Interviewer: The target is a ubiquitin-like domain-containing protein from campanulids, possibly just one domain of it.

Target sequence: MDALKVIVEILTGKVFNIQVDKDATVAELKREIEAQEDLPNNRLILMFEGSLLNGNEAPLFEYGVGEGSHVYLFFHVIDNESTENFLLYSQECILYQPLQPRDS

Starting minibinder: SRLLRRRLRRIIAEVFARRFKLKPKYRLRVSLYVVPKPGSPGERVVVFNLTIFEAEGPEGREVLRLSTEEALALARDDPEKREEIERLREEILQ

Designer: Every structure and outcome here is a computed prediction, with no experiment to confirm it.

Interviewer: The first trial mutates the binder with I12V. Is that a favourable change for predicted binding?

Designer: It is predicted to be neutral, so the starting sequence remains the working design. Position 12, in the first helix, makes no consistent contact with either side chain. The binder settles differently, with its R5 forming a salt bridge to the target's E92, its R9 reaching target Y96 and its Y33 meeting target F86, but these bring no net advantage.

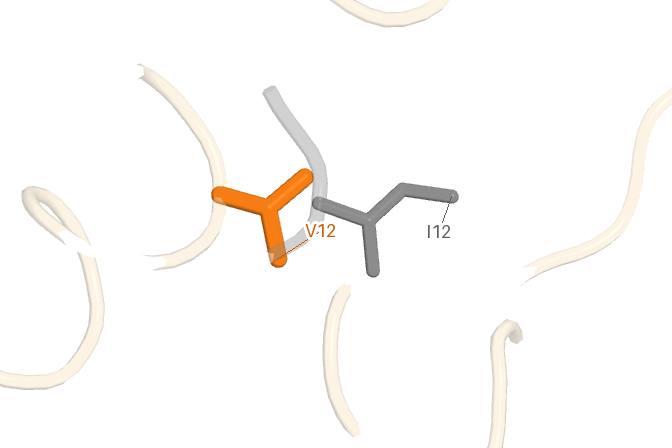
I12V, with the old side chain in gray and the new in orange; target residues are blue in the close-ups, but none is near enough to appear here. The close-ups each come from a single predicted structure, whose polar contacts are dashed; the description keeps to bonds found in a majority of the models.

Interviewer: How do you rate F16M?

Designer: It is predicted to be very harmful, and it is dropped. The binder's F16, in the first helix, rests against the target's M47 and F74. With methionine there, no reliable arrangement of the complex emerges. I infer that this greasy patch needs a broad, rigid ring, which a flexible chain cannot replace.

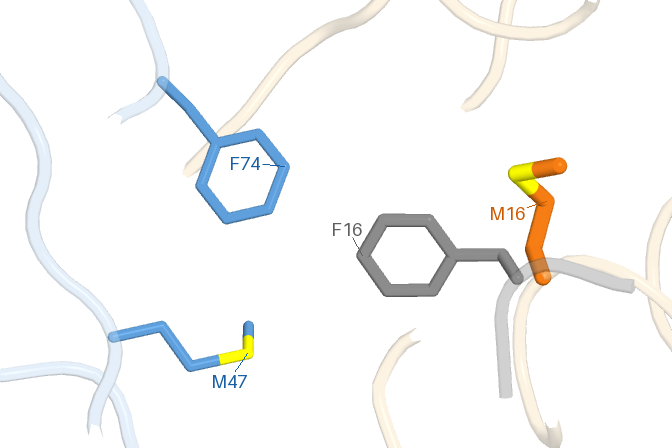
F16M laid onto the earlier pose, beside target M47 and F74.

Interviewer: How would V46I change engagement with the target?

Designer: It is predicted to strengthen engagement greatly, and this becomes the working design. Yet neither valine nor isoleucine at this second-strand position keeps contact with the target. The binder repositions, bringing its F20 and L66 against target L11 and its I52 against target L52. It gives up hydrogen bonds from its E54 to target N54 and from its R76 to the backbone of target L11, along with its V63 contact to target L52. The extra methyl group may act through the binder's own packing, but the contacts don't establish how.

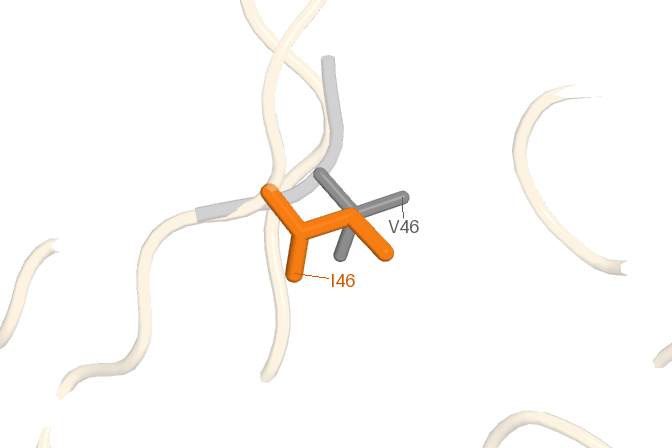
V46I with the old binder laid onto the new pose, and no target residue close enough to draw.

Interviewer: Is the L28V variant predicted to bind more weakly or more strongly than the working design?

Designer: The prediction is roughly equal, so leucine stays. In the working design, this first-strand residue has no persistent contact. Valine makes a backbone-to-backbone hydrogen bond with the target's Y96. Branching next to the backbone suits a strand, but the new bond brings no overall gain.

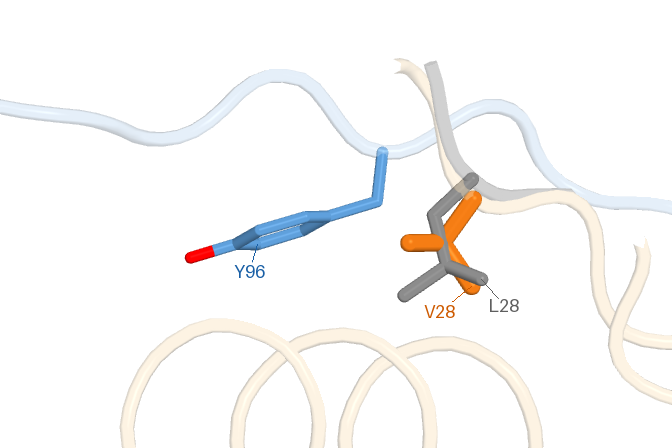
L28V with the old binder laid onto the new pose, beside target Y96.

Interviewer: Does combining F20L and E70Q gain or lose predicted affinity?

Designer: It loses a great deal of predicted affinity, and neither mutation is kept. The binder's F20, in the first helix, lies among the target's L11, M47, Y72 and F74, while its E70, in the second helix, touches target L11. The variant cannot be placed on the target with any certainty. Losing so well-connected a ring is a plausible cause, but the two mutations aren't separated.

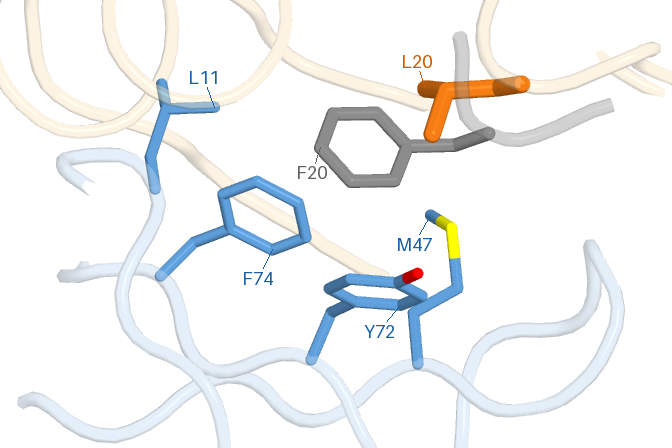
F20L laid onto the earlier pose, with target L11, M47, Y72 and F74.

Interviewer: Is E70M on its own favourable?

Designer: No, it is predicted to be unfavourable, so glutamate stays. Methionine still touches the target's L11, but the binder moves, and its L22 loses target M47 while its L66 loses target L11. A greasier side chain beside a leucine sounds attractive, yet here it seems to unsettle the surrounding fit.

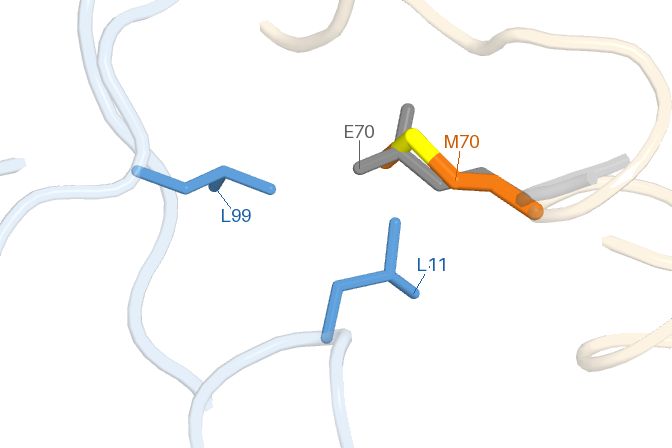
E70M with the old binder laid onto the new pose, near target L11 and L99.

Interviewer: What is your rating of K37H?

Designer: Most likely neutral, and it isn't adopted. Neither lysine nor histidine in this binder loop holds on to the target, which probably explains the indifference.

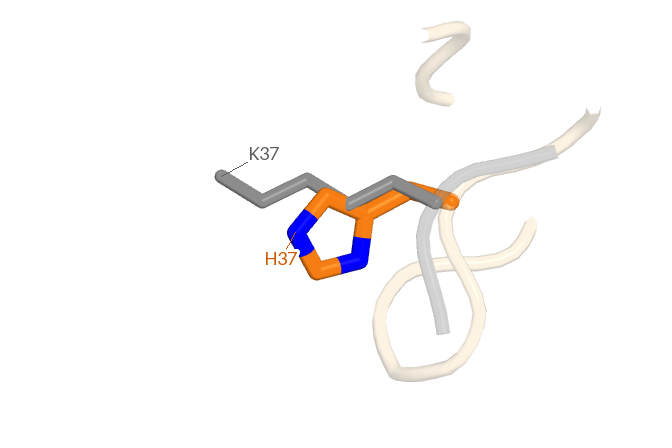
K37H with the old binder laid onto the new pose, and no target residue within drawing range.

Interviewer: What does L66F do to engagement?

Designer: It leaves predicted engagement about unchanged, so we keep leucine. Both side chains reach from the binder's third strand to the target's L11, and the variant adds a hydrogen bond between binder R19 and target Y72. There appears to be room for a ring, but no reward for it.

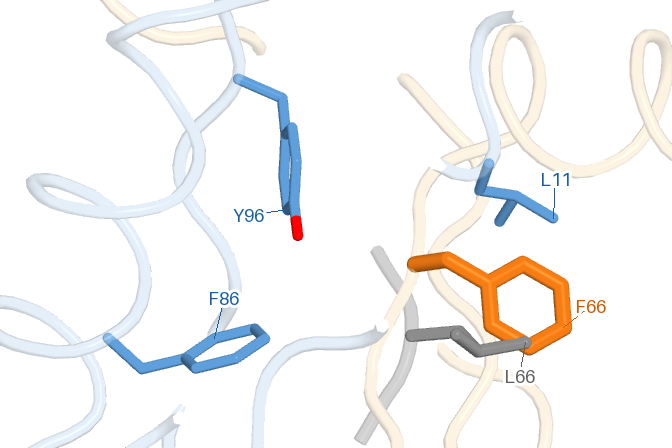
L66F with target L11, F86 and Y96.

Interviewer: Is a variant with both L64I and L74I expected to bind more weakly or more strongly?

Designer: More strongly, by the prediction, and both enter the working design. The binder's position 64, in the third strand, still meets target F74, and its position 74, in the second helix, still meets target L11. Elsewhere, binder R19 now lies against target Y72 and hydrogen-bonds to it. Isoleucine keeps the hydrophobic bulk while moving the branch, so a subtly better fit is plausible, though I can't credit either mutation alone.

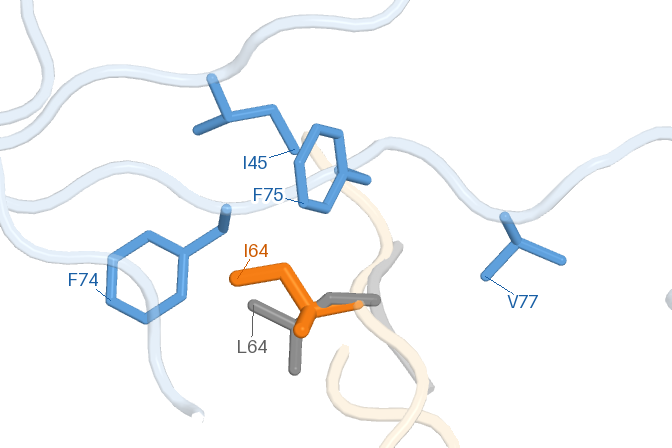
L64I with the old binder laid onto the new pose, among target I45, F74, F75 and V77.

Interviewer: Does E62P gain or lose computed affinity?

Designer: Neither; predicted affinity is conserved, and glutamate stays. Proline at this third-strand position touches the target's I45 and L52, as glutamate does. The binder loses its R2 salt bridge to target E92, its R9 contact with target I94 and its A17 contact with target P98, without an evident cost.

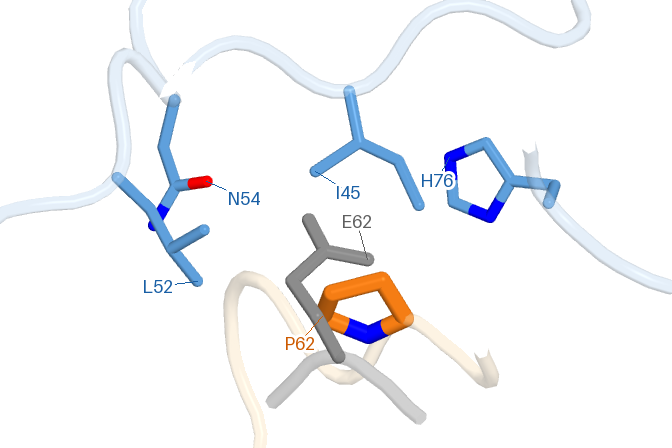
E62P with target I45, L52, N54 and H76.

Interviewer: Is the pair L22R and R29F a favourable change?

Designer: No, it is predicted to be strongly unfavourable, and both are discarded. The binder's L22 sits in a loop against target M47 and P98, and its R29, in the first strand, touches target C93. With both replaced, no dependable binding position is found. Putting a charge on that nonpolar patch could be costly, but the new ring at 29 could also be responsible.

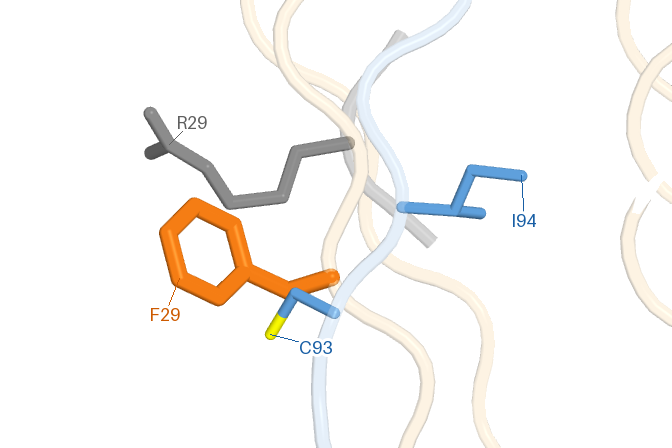
R29F laid onto the earlier pose, near target C93 and I94.

Interviewer: How do you rate E62K?

Designer: It is predicted to be beneficial, and it joins the working design. Glutamate touches the target's I45 and L52, whereas lysine touches I45 and H76. The binder's I64 also gains target I45, and its A17 gains target Y96. Proline removed the negative charge without helping, so I suspect lysine's long chain or positive charge matters. The target is acidic overall, though no salt bridge to this lysine appears.

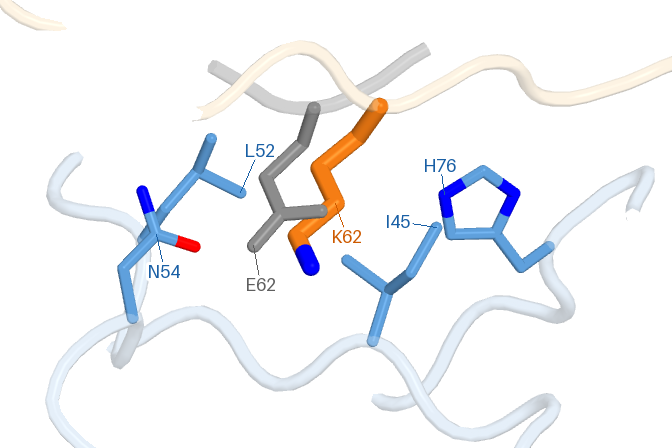
E62K with target I45, L52, N54 and H76.

Interviewer: How would R6M alter engagement?

Designer: Predicted engagement stays about level, and it isn't taken up. Arginine in the first helix only grazes the target's I94, while methionine settles against it, as suits a nonpolar chain. But binder V30 loses its side-chain contact with that same residue, so one contact may simply replace another.

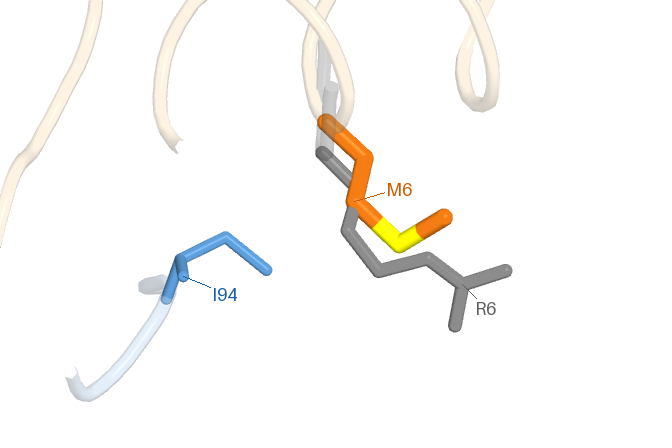
R6M beside target I94.

Interviewer: Is the R19K variant predicted to bind more weakly or more strongly?

Designer: Probably neither, and arginine stays. From the first helix, the binder's R19 forms a salt bridge with target E9 and both touches and hydrogen-bonds to target Y72. Lysine keeps the charge but sustains none of these, and binder V30 slips off target I94. The contacts don't explain why so much can go with so little predicted effect.

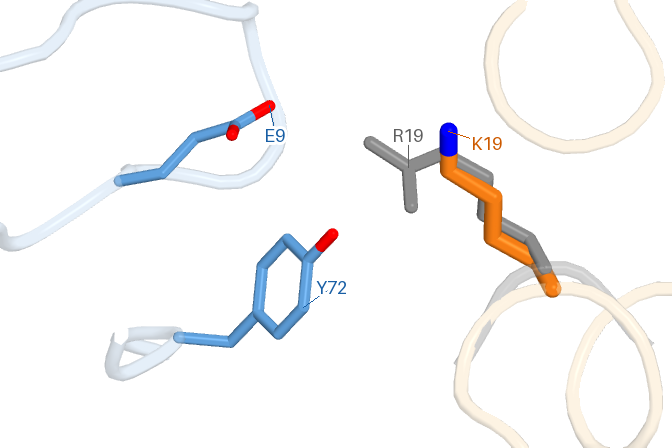
R19K with target E9 and Y72.

Interviewer: Does R9K gain or lose modelled affinity?

Designer: Computed affinity is about the same, so the working design stands. Like arginine, lysine at this first-helix position hydrogen-bonds to the backbone of target E92 and leans on target I94. It no longer lies against E92, and binder R10 loses target I94. Either long, positively charged chain seems adequate.

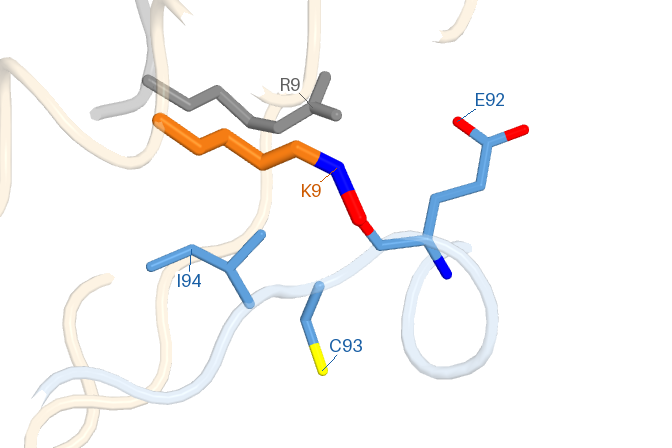
R9K with target E92, C93 and I94.

Interviewer: Is L28I favourable?

Designer: It is predicted to be neutral, and leucine remains. In the current working design, the binder's L28 rests on target Y96 and shares a backbone hydrogen bond with it. Isoleucine only brushes target C93, I94 and L95. Binder V30 loses target I94, but binder F16 and F20 both gain target M47, which may compensate.

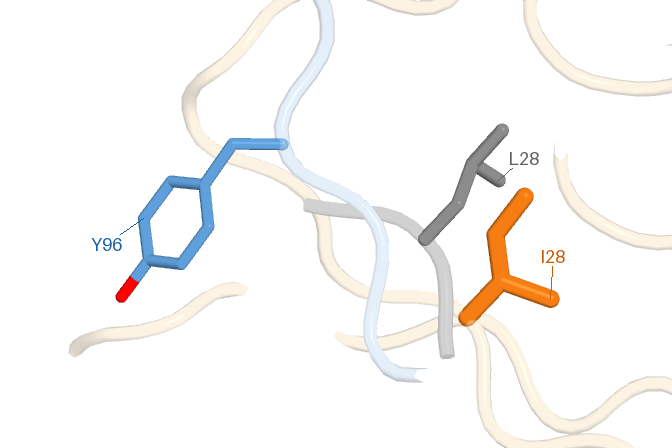
L28I beside target Y96.

Interviewer: Your rating for R29I?

Designer: Most likely neutral, so it is left out. The binder's arginine now stretches across target F86, C93 and L95, while the shorter isoleucine keeps only C93. Binder R10 and V30 lose target I94, binder F53 loses target L95, and binder F20 gains target M47. The contacts thin out more than the outcome suggests, but arginine is apparently not essential here.

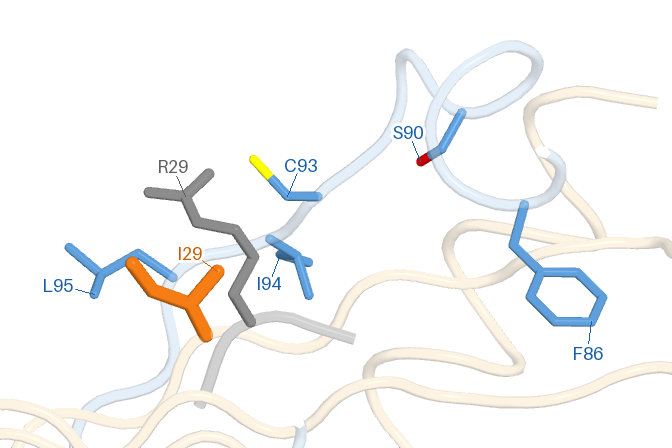
R29I with target F86, S90, C93, I94 and L95.

Interviewer: How would F20M with R61I change engagement?

Designer: They weaken predicted engagement, and neither is carried forward. Methionine at 20 keeps the target's Y72 and F74, trades L11 for M47, and makes a backbone hydrogen bond with target G50. In a binder loop, R61 skims target H76 and F86, and isoleucine skims only H76. The binder shifts, its R10 and V30 losing target I94 and its R29 losing target C93. Both variants lacking the F20 ring fare worse, which suggests it matters, but each carries a second mutation.

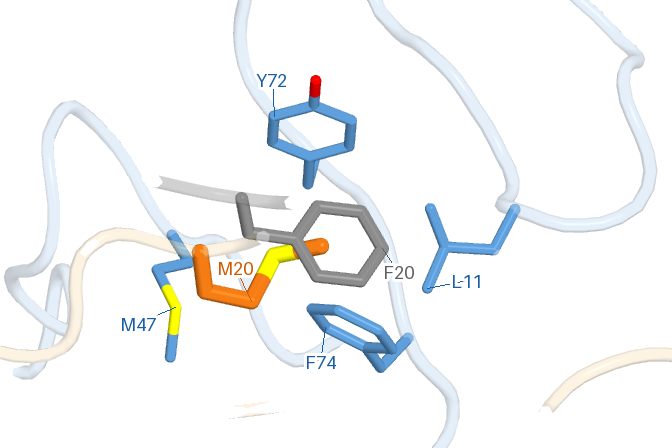
F20M with target L11, M47, Y72 and F74.

Interviewer: Is the R10M variant expected to bind more weakly or more strongly?

Designer: About equally in the prediction, so arginine stays. The binder's R10, in the first helix, touches target I94, and methionine touches both I94 and Y96. As at position 6, more nonpolar contact with this stretch brings no clear gain.

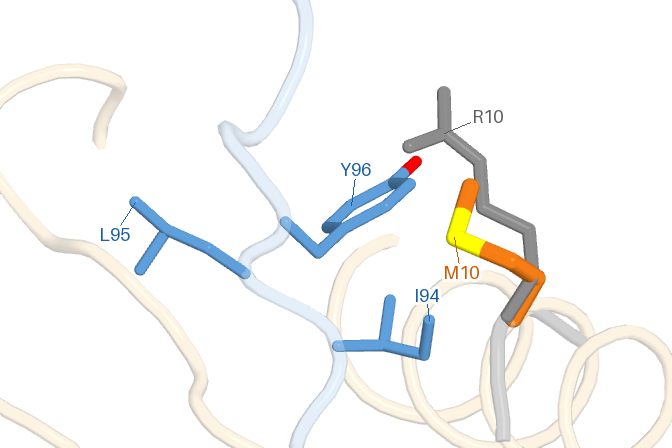
R10M with target I94, L95 and Y96.

Interviewer: Which design comes out best overall?

Designer: The one carrying V46I, E62K, L64I and L74I. It is predicted to bind far better than the start, with a confidently modelled interface.

Final sequence: SRLLRRRLRRIIAEVFARRFKLKPKYRLRVSLYVVPKPGSPGERVIVFNLTIFEAEGPEGRKVIRLSTEEALAIARDDPEKREEIERLREEILQ

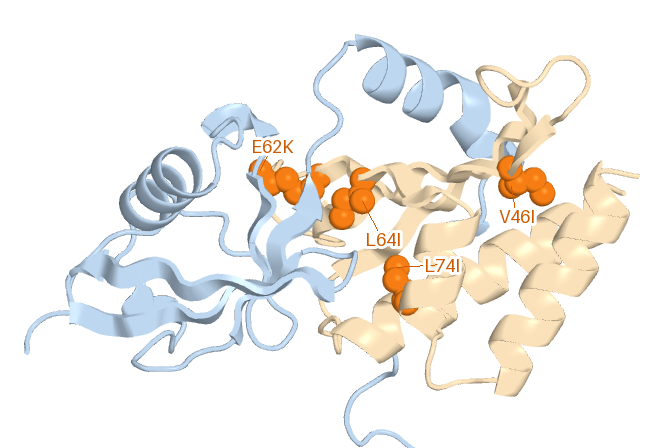
The final complex, with the target in pale blue, the binder in pale orange and the side chains that differ from the start as orange spheres.

Interviewer: What does this target want from a binder?

Designer: The predictions favor covering the target's hydrophobic face at L11, I45, M47, Y72 and F74. On the binder, that means phenylalanine at 16 and probably at 20, probably a nonpolar residue such as leucine at 22, and isoleucine at 64 and 74, which are supported only as a pair. They also favor lysine at 62, beside target I45 and H76, and isoleucine at 46, whose large effect seems indirect.

Backbone hydrogen bonds fasten the modelled interface, joining binder L28 and V30 to target Y96 and I94, binder K23 and Y26 to target G50 and L52, and binder V63 to target V77. Binder positions 9 and 19 accept arginine or lysine, and 6, 10, 28, 29 and 66 tolerate the nonpolar substitutions tried singly, without gaining from them.

The predictions argue against methionine at 16 or 70, and against the pairs F20L with E70Q, F20M with R61I, and L22R with R29F. They favor keeping the first helix's aromatic rings and refining the fit around them, since an added contact alone often leaves predicted binding unchanged.